# Reading a Binder Interface, One Replacement at a Time

## The starting design

The target is an inclusion body protein from Flavobacterium; the sequence shown may be one domain of it.

Target sequence: METPLSVTQQVIYEILIVIDTNSIKNKWLMNDINEPIKIDKENWFTIYRKNNEDNSVHEISIDSKRNDKIIISGISIDGGSSDSIILNKIQNYKSIKKNIVSFKPICESKNKIFNNEEEGNELSVSNEKQNFIWFESVISDFGKSKIKISFSLYYLNSDGNQQDLYGQFWFPLEIKFYKADK

The binder is a 70-residue helical miniprotein.

Starting design: TLYEYYRALRSSISSKVKEELVKIILEELEKLYESGDSQALVAIKIAKKSGYKGNSDSFLRAFRIYLFNR

Structure prediction before any mutation:
Amino acid sequence: METPLSVTQQVIYEILIVIDTNSIKNKWLMNDINEPIKIDKENWFTIYRKNNEDNSVHEISIDSKRNDKIIISGISIDGGSSDSIILNKIQNYKSIKKNIVSFKPICESKNKIFNNEEEGNELSVSNEKQNFIWFESVISDFGKSKIKISFSLYYLNSDGNQQDLYGQFWFPLEIKFYKADK
Amino acid sequence: TLYEYYRALRSSISSKVKEELVKIILEELEKLYESGDSQALVAIKIAKKSGYKGNSDSFLRAFRIYLFNR
Repeated sequence: METPLSVTQQVIYEILIVIDTNSIKNKWLMNDINEPIKIDKENWFTIYRKNNEDNSVHEISIDSKRNDKIIISGISIDGGSSDSIILNKIQNYKSIKKNIVSFKPICESKNKIFNNEEEGNELSVSNEKQNFIWFESVISDFGKSKIKISFSLYYLNSDGNQQDLYGQFWFPLEIKFYKADK
Repeated sequence: TLYEYYRALRSSISSKVKEELVKIILEELEKLYESGDSQALVAIKIAKKSGYKGNSDSFLRAFRIYLFNR
């Protein structure tokens, strides 16, 4: 006899890393070397789903179930108008319990509609492909997960026609996974 | 109302309309920050730096995440 099973819908927790790229550039010189520079808490922030009373922007606390999903993506606080960042790698960093998450990169190309202003006060609309890069993991267990997030910082050159590599940087992030009572 | 502003911002194609919406949202986020919501501060920072000149993609993404559970 086939019994209909209630399919438990996977919950997806999205975390947005916001990098204050100007604060980084004010503190460190350009580098394009192989050794990323560790940044400080003043240089990065998080926005994420609040499903408990945690209000921190530097630590994350999530009430979840096993097999829920977590997604991490990042932006420059300057929105890509002059600076941008690309997350390069997310890896375990000094976690006692190592099998809570395993992040992998995802890259998708999607069309976006842009408003382009032209001289003469005409508005135009364009449809352009844009790559979306994020990291995702299944939540396999509960506890503290400490991860290292590495990224590249790009800046708009003085001519305003291309973005060049400023440097590579990293920071640690702690995510606490609690078991949801539901 | 913040959800209604989000939907209006998402659907607008005019950079001038987007800029005015971001200014309105900024006022509401500042009230939320003053009431103790520290994550509103991050959205405020983005709104001030990147979101009002008709290129609101970074703010829209941050604001959506701030507003919604998924």

How does it sit? The model cannot say with confidence, so no contact can be trusted yet. Each variant below carries two or three replacements and is compared with the parent, the best design so far. All structures and effects here come from computation; nothing was measured in the laboratory.

## Helix 3 and the tail

Problem: Can you tell me whether Gln39 to Asp with Ser50 to Arg, both on the binder's helix 3, improves or worsens binding to the target? Neither old residue has a dependable contact.

Solution: It is predicted to worsen it, so the starting design remains the parent. The variant has no trustworthy placement either, so the contacts cannot explain the result.

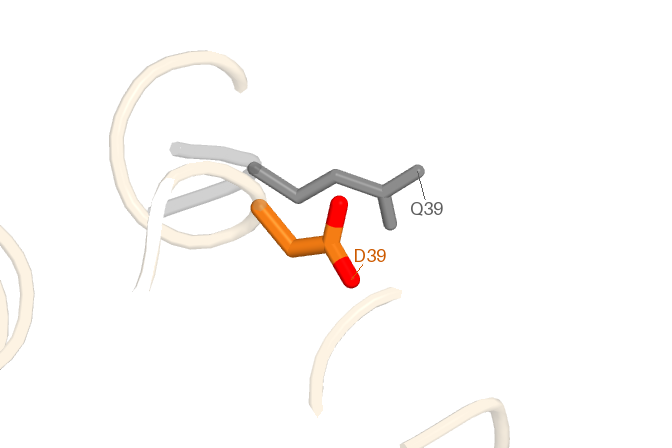
Gln39 to Asp, with the old side chain gray, the new one orange and the target blue; no target residue is close enough to be drawn. Here and below, any dashes link polar atoms that lie close in one sampled model; a bond that most other predictions lack is treated as absent in the text.

Problem: Assess whether Lys49 to Arg (helix 3), Phe68 to Leu (helix 4) and Asn69 to Asp (the tail loop) damage binding to the target. The old residues have no reliable contacts.

Solution: They don't; predicted binding improves greatly, and this variant becomes the parent. A confident placement appears. Binder Arg49 forms a salt bridge with target Asp20 and lies against Ile77 and Asp78. Leu68 and Asp69 both touch the target's own Arg49, Asp69 through a salt bridge. Opposite charges probably help, but the three replacements cannot be credited separately.

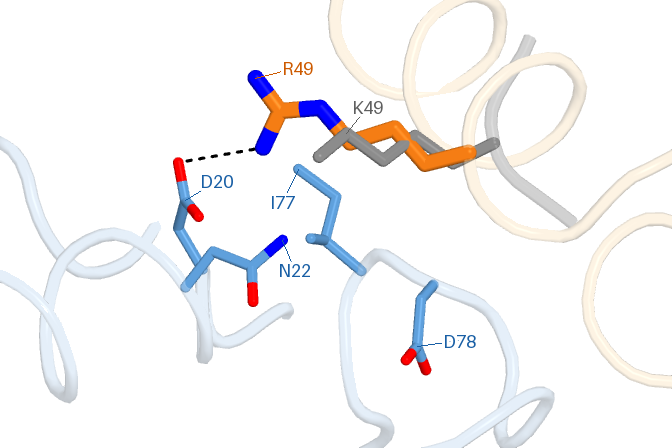
Lys49 to Arg, near target residues Asp20, Asn22, Ile77 and Asp78.

## Lys45 and its surroundings

Problem: In which direction do Lys45 to Thr and Ile65 to Thr push binding? In the parent, Lys45 on helix 3 lies against target Ile77, while Ile65 on helix 4 covers Glu14, Leu16, Ile47 and Tyr48.

Solution: Sharply downward, by prediction; the parent stays. The confident placement is lost, and both sets of contacts with it. Threonine is smaller and more polar than isoleucine, so it probably covers the greasy surface less well.

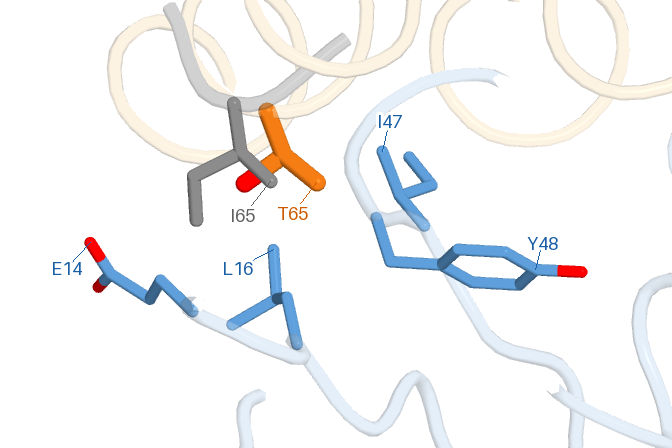
Ile65 to Thr, laid onto the parent's pose, with target residues Glu14, Leu16, Ile47 and Tyr48.

Problem: Would you expect Lys45 to Glu and Arg70 to Gln to destabilise the binder–target complex? Lys45 touches target Ile77; Arg70, in the tail, rests on target Lys50.

Solution: Yes, the complex is likely much destabilised, and the parent is kept. The model finds no firm placement. Glutamate reverses the charge at position 45, a possible handicap with target Asp78 beside Ile77.

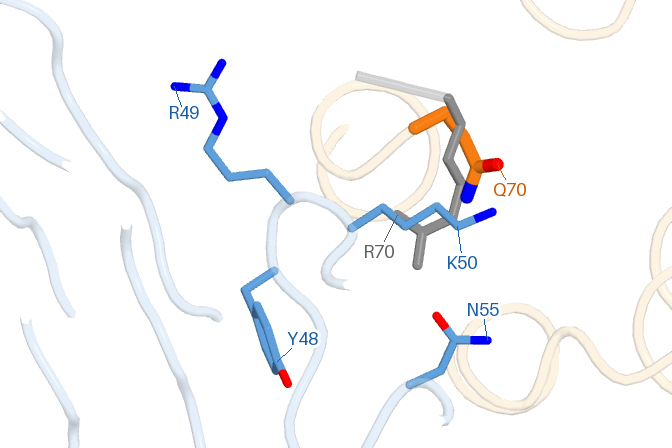
Arg70 to Gln, laid onto the parent's pose, with target residues Tyr48, Arg49, Lys50 and Asn55.

Problem: If it isn't too much trouble, could you let me know whether Ser38 to Arg and Lys45 to Phe are likely to hurt the interaction with the target? Ser38, on helix 3, sits against target Asn55, and Lys45 against Ile77.

Solution: Yes, they likely hurt it badly; the parent is unchanged. No reliable contacts remain. Arginine is far larger than serine and may crowd the surface around Asn55.

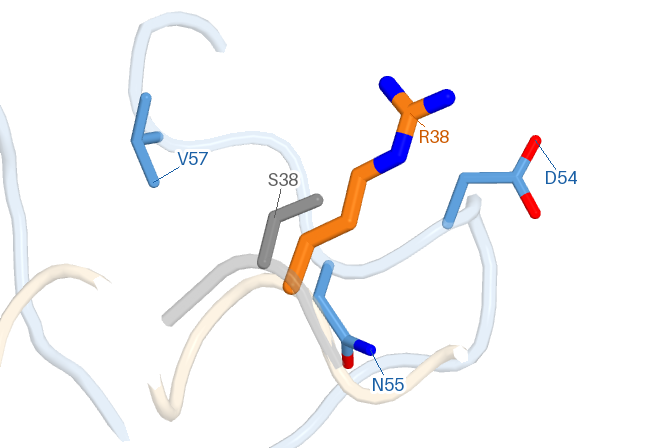
Ser38 to Arg, laid onto the parent's pose, with target residues Asp54, Asn55 and Val57.

## Helix 2, Arg49 and the start of helix 3

Problem: Can you tell me whether Ser15 to Tyr, Arg49 to Asn and Arg70 to Asp improve or worsen binding to the target? Ser15, on helix 2, hydrogen-bonds to target Glu117; Arg49 pairs with Asp20 and touches Ile77 and Asp78; Arg70 rests on Lys50.

Solution: They are predicted to worsen it, and the parent stands. Asn49 still touches Ile77 and Asp78 but loses the salt bridge, as expected of an uncharged side chain. Tyr15 and Asp70 hold no steady contact. Binder Ser38 gains hydrogen bonds to Asn55, while Asp57 loses its salt bridge with target Lys112.

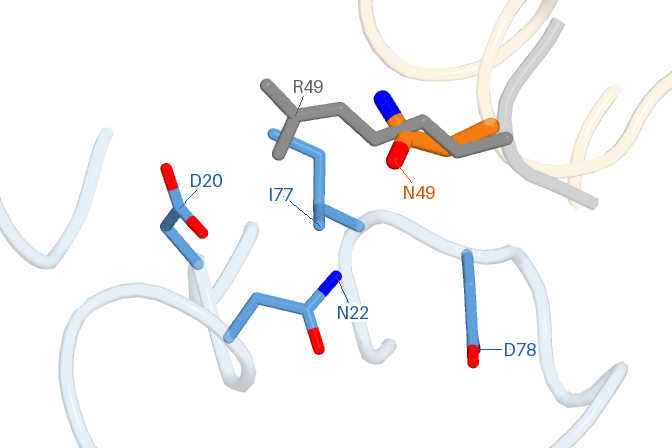
Arg49 to Asn, with target residues Asp20, Asn22, Ile77 and Asp78.

Problem: Assess whether Asp37 to Tyr, Ser38 to Leu and Tyr66 to Leu damage binding to the target. Asp37 only grazes target Asn55, Ser38 sits against that same residue, and Tyr66 has slight contact with Ile47.

Solution: They do; predicted binding suffers heavily, and the parent is retained. The placement becomes uncertain. Tyrosine and leucine are bulkier than the residues they replace at 37 and 38, which may be too much beside Asn55.

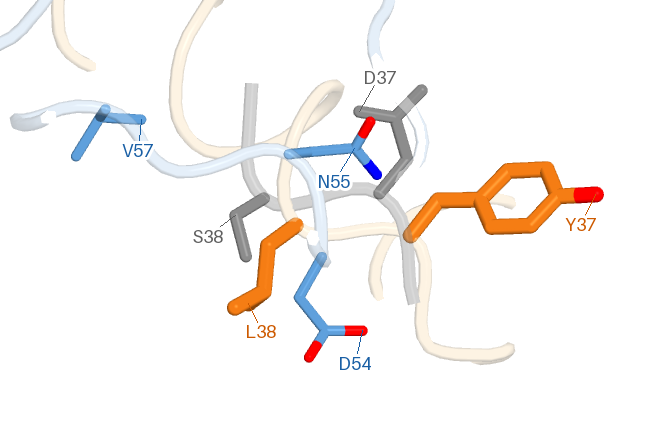
Asp37 to Tyr and Ser38 to Leu, laid onto the parent's pose, with target residues Asp54, Asn55 and Val57.

## Val42 and its neighbours

Problem: In which direction do Val42 to Met, Asp57 to Asn and Arg61 to Lys push binding? Val42, on helix 3, nestles among target Val18, Phe45, Ile47 and Val57. On helix 4, Asp57 forms a salt bridge with Lys112, and Arg61 hydrogen-bonds to Ser73.

Solution: Steeply downward in the model, so the parent carries on. No contact survives with confidence. Methionine is longer than valine and may fit the greasy patch poorly, though any of the three replacements could be responsible.

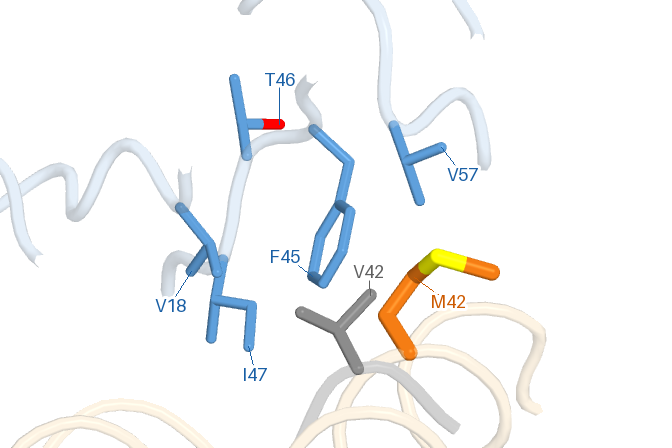
Val42 to Met, with target residues Val18, Phe45, Thr46, Ile47 and Val57.

Problem: Would you expect Ser15 to His and Lys45 to Val to destabilise the binder–target complex? Ser15 hydrogen-bonds to target Glu117, and Lys45 lies along Ile77.

Solution: Yes, the complex is likely strongly destabilised; the parent does not change. Again the placement dissolves. Valine is greasy like Ile77, but it lacks lysine's length and charge, which may matter here.

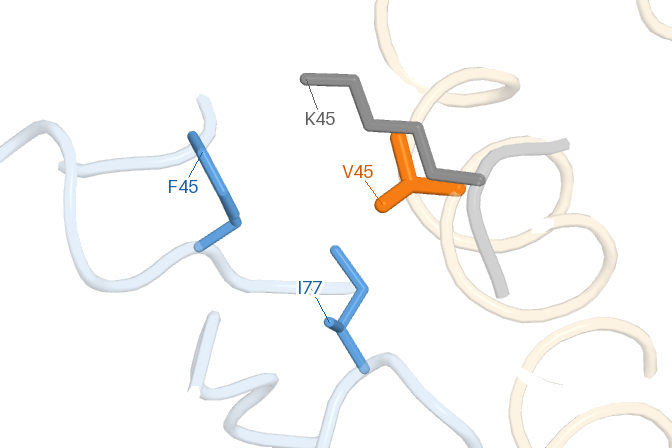
Lys45 to Val, laid onto the parent's pose, with target residues Phe45 and Ile77.

Problem: If it isn't too much trouble, could you let me know whether Ser38 to Phe and Val42 to Ile are likely to hurt the interaction with the target? Ser38 touches target Asn55; Val42 fills the patch of Val18, Phe45, Ile47 and Val57.

Solution: Yes, they likely hurt it severely, and the parent holds. No dependable pose is left. Both new side chains are larger, so crowding is a plausible cause.

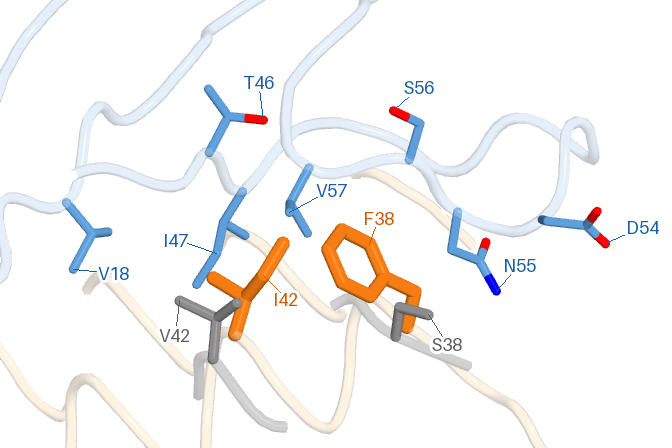
Ser38 to Phe and Val42 to Ile, laid onto the parent's pose, with target residues including Val18, Ile47, Asn55 and Val57.

## Charges on helix 4

Problem: Can you tell me whether Asp57 to Gly and Arg64 to Lys improve or worsen binding to the target? Asp57 pairs with target Lys112, and Arg64 with Glu14.

Solution: They are predicted to worsen it; the parent stays in place. Both salt bridges vanish, along with Ser15's hydrogen bond to Glu117. Glycine has no side chain to offer Lys112. Lysine keeps the positive charge, so charge alone does not explain the loss at 64.

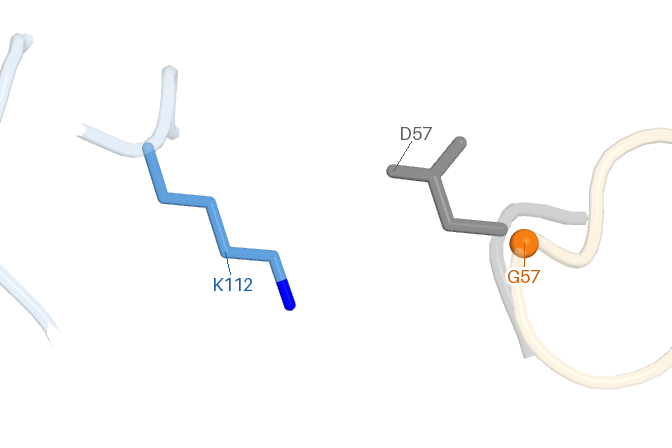
Asp57 to Gly, with target residue Lys112.

Problem: Assess whether Ser50 to Pro and Arg64 to His damage binding to the target. Ser50, on helix 3, skims target Ile77, Asp78 and Gly79; Arg64 pairs with Glu14.

Solution: They do; predicted binding suffers, and the parent remains. Neither new residue keeps a steady contact, and nearby Arg49 loses its salt bridge with Asp20. Lys45 shifts from Ile77 to Phe45. Proline commonly disturbs helices, which may contribute.

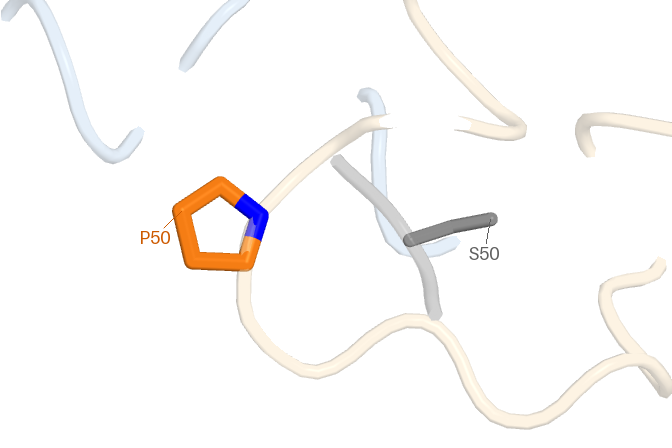
Ser50 to Pro, with the old binder laid onto the new pose; no target residue is close enough to be drawn.

## Where helices 3 and 4 meet the target

Problem: In which direction do Ser38 to Ala and Ser58 to Asn push binding? Ser38 sits against target Asn55; Ser58, on helix 4, touches Gly79 and hydrogen-bonds to its backbone.

Solution: Upward, by prediction, and this variant becomes the parent. Asn58 reaches Ile75 and Gly79 and hydrogen-bonds to the backbone of Ser76, while Ala38 only brushes Asn55 and Val57. Arg49 adds a salt bridge with Asp78. Asparagine's longer polar side chain probably helps, but the two replacements are not separated.

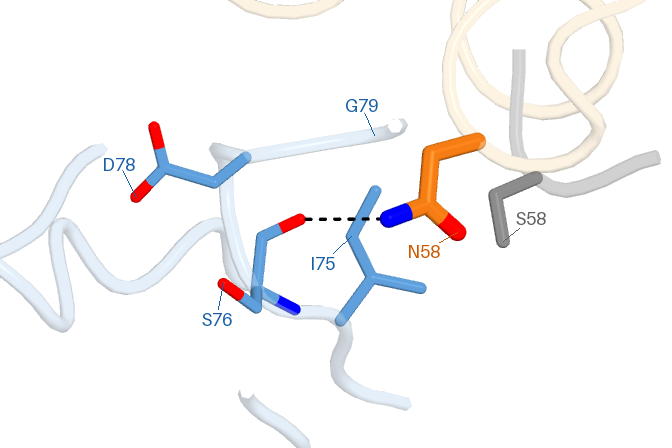
Ser58 to Asn, with target residues Ile75, Ser76, Asp78 and Gly79.

Problem: Would you expect Ala43 to Leu and Asp69 to Gly to destabilise the binder–target complex? Ala43, on helix 3, barely meets target Ile47; Asp69 forms a salt bridge with target Arg49.

Solution: No, the complex is likely stabilised, and this variant is the new parent. Leu43 now lies firmly against Ile47, a sensible greasy match. Gly69 gives up the salt bridge, but its backbone hydrogen-bonds to that of Glu14. Arg64 loses its pairing with Glu14. The gain belongs to the pair.

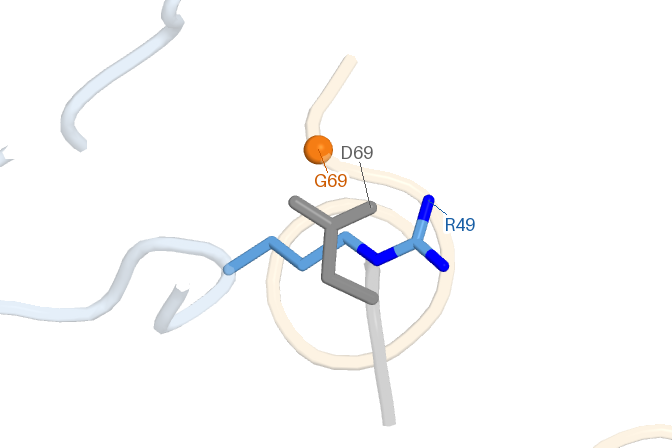
Asp69 to Gly, with the old binder laid onto the new pose and target residue Arg49 shown.

Problem: If it isn't too much trouble, could you let me know whether Val42 to Ser and Ser50 to Gln are likely to hurt the interaction with the target? Val42 covers target Val18, Phe45, Ile47 and Val57; Ser50 grazes Gly79.

Solution: Yes, they likely hurt it, so the parent is kept. Ser42 touches only Phe45 and Ile47, plus a hydrogen bond to the backbone of Thr46. Gln50 hydrogen-bonds to the backbone of Ile77. Small, polar serine probably covers the greasy patch less well, and the new hydrogen bonds do not make up for it.

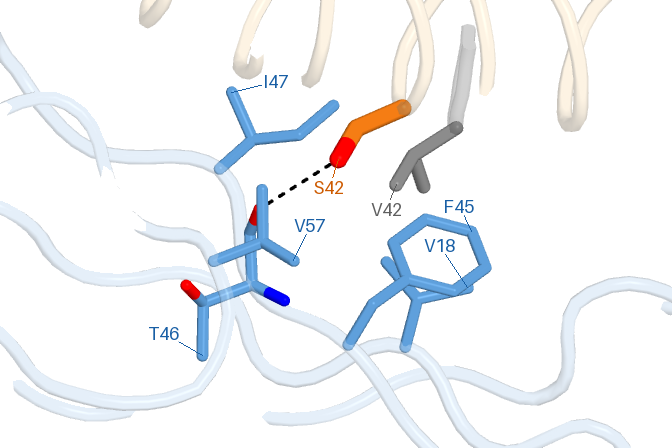
Val42 to Ser, with target residues Val18, Phe45, Thr46, Ile47 and Val57.

The best design overall is therefore the parent with Leu43 and Gly69, predicted to be far better than the start.

Final design: TLYEYYRALRSSISSKVKEELVKIILEELEKLYESGDAQALVLIKIAKRSGYKGNSDNFLRAFRIYLLGR

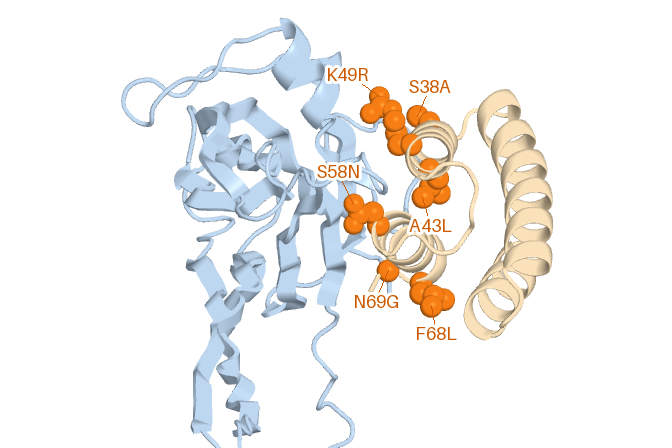
The whole final complex, target pale blue and binder pale orange, with side chains that differ from the start as orange spheres.

## What this target wants from a binder

The predictions favor a greasy core: Val42, Leu43, Ile46 and Ile65 covering target residues such as Val18, Leu16, Ile47 and Ile77. At 42, methionine, isoleucine and serine all accompany losses, so valine looks the safest choice.

Around it, they favor positive charge near target Asp20 and Asp78, supplied by Arg49. Lys45 is best left alone: threonine, glutamate, phenylalanine and valine all coincide with large losses, though never as lone replacements. Polar side chains suit the rim, where Asn58 meets Ser76 and Arg61 meets Ser73.

Position 38 seems to need something small. Alanine appears in an improved variant, whereas arginine, leucine and phenylalanine appear in much poorer ones. Serine looks preferable to arginine, proline or glutamine at 50. Salt bridges from Asp57 and Arg64 seem less essential, since the final interface does without them, yet replacing those residues never accompanies a gain. Because every variant combines replacements, these remain leanings, not rules.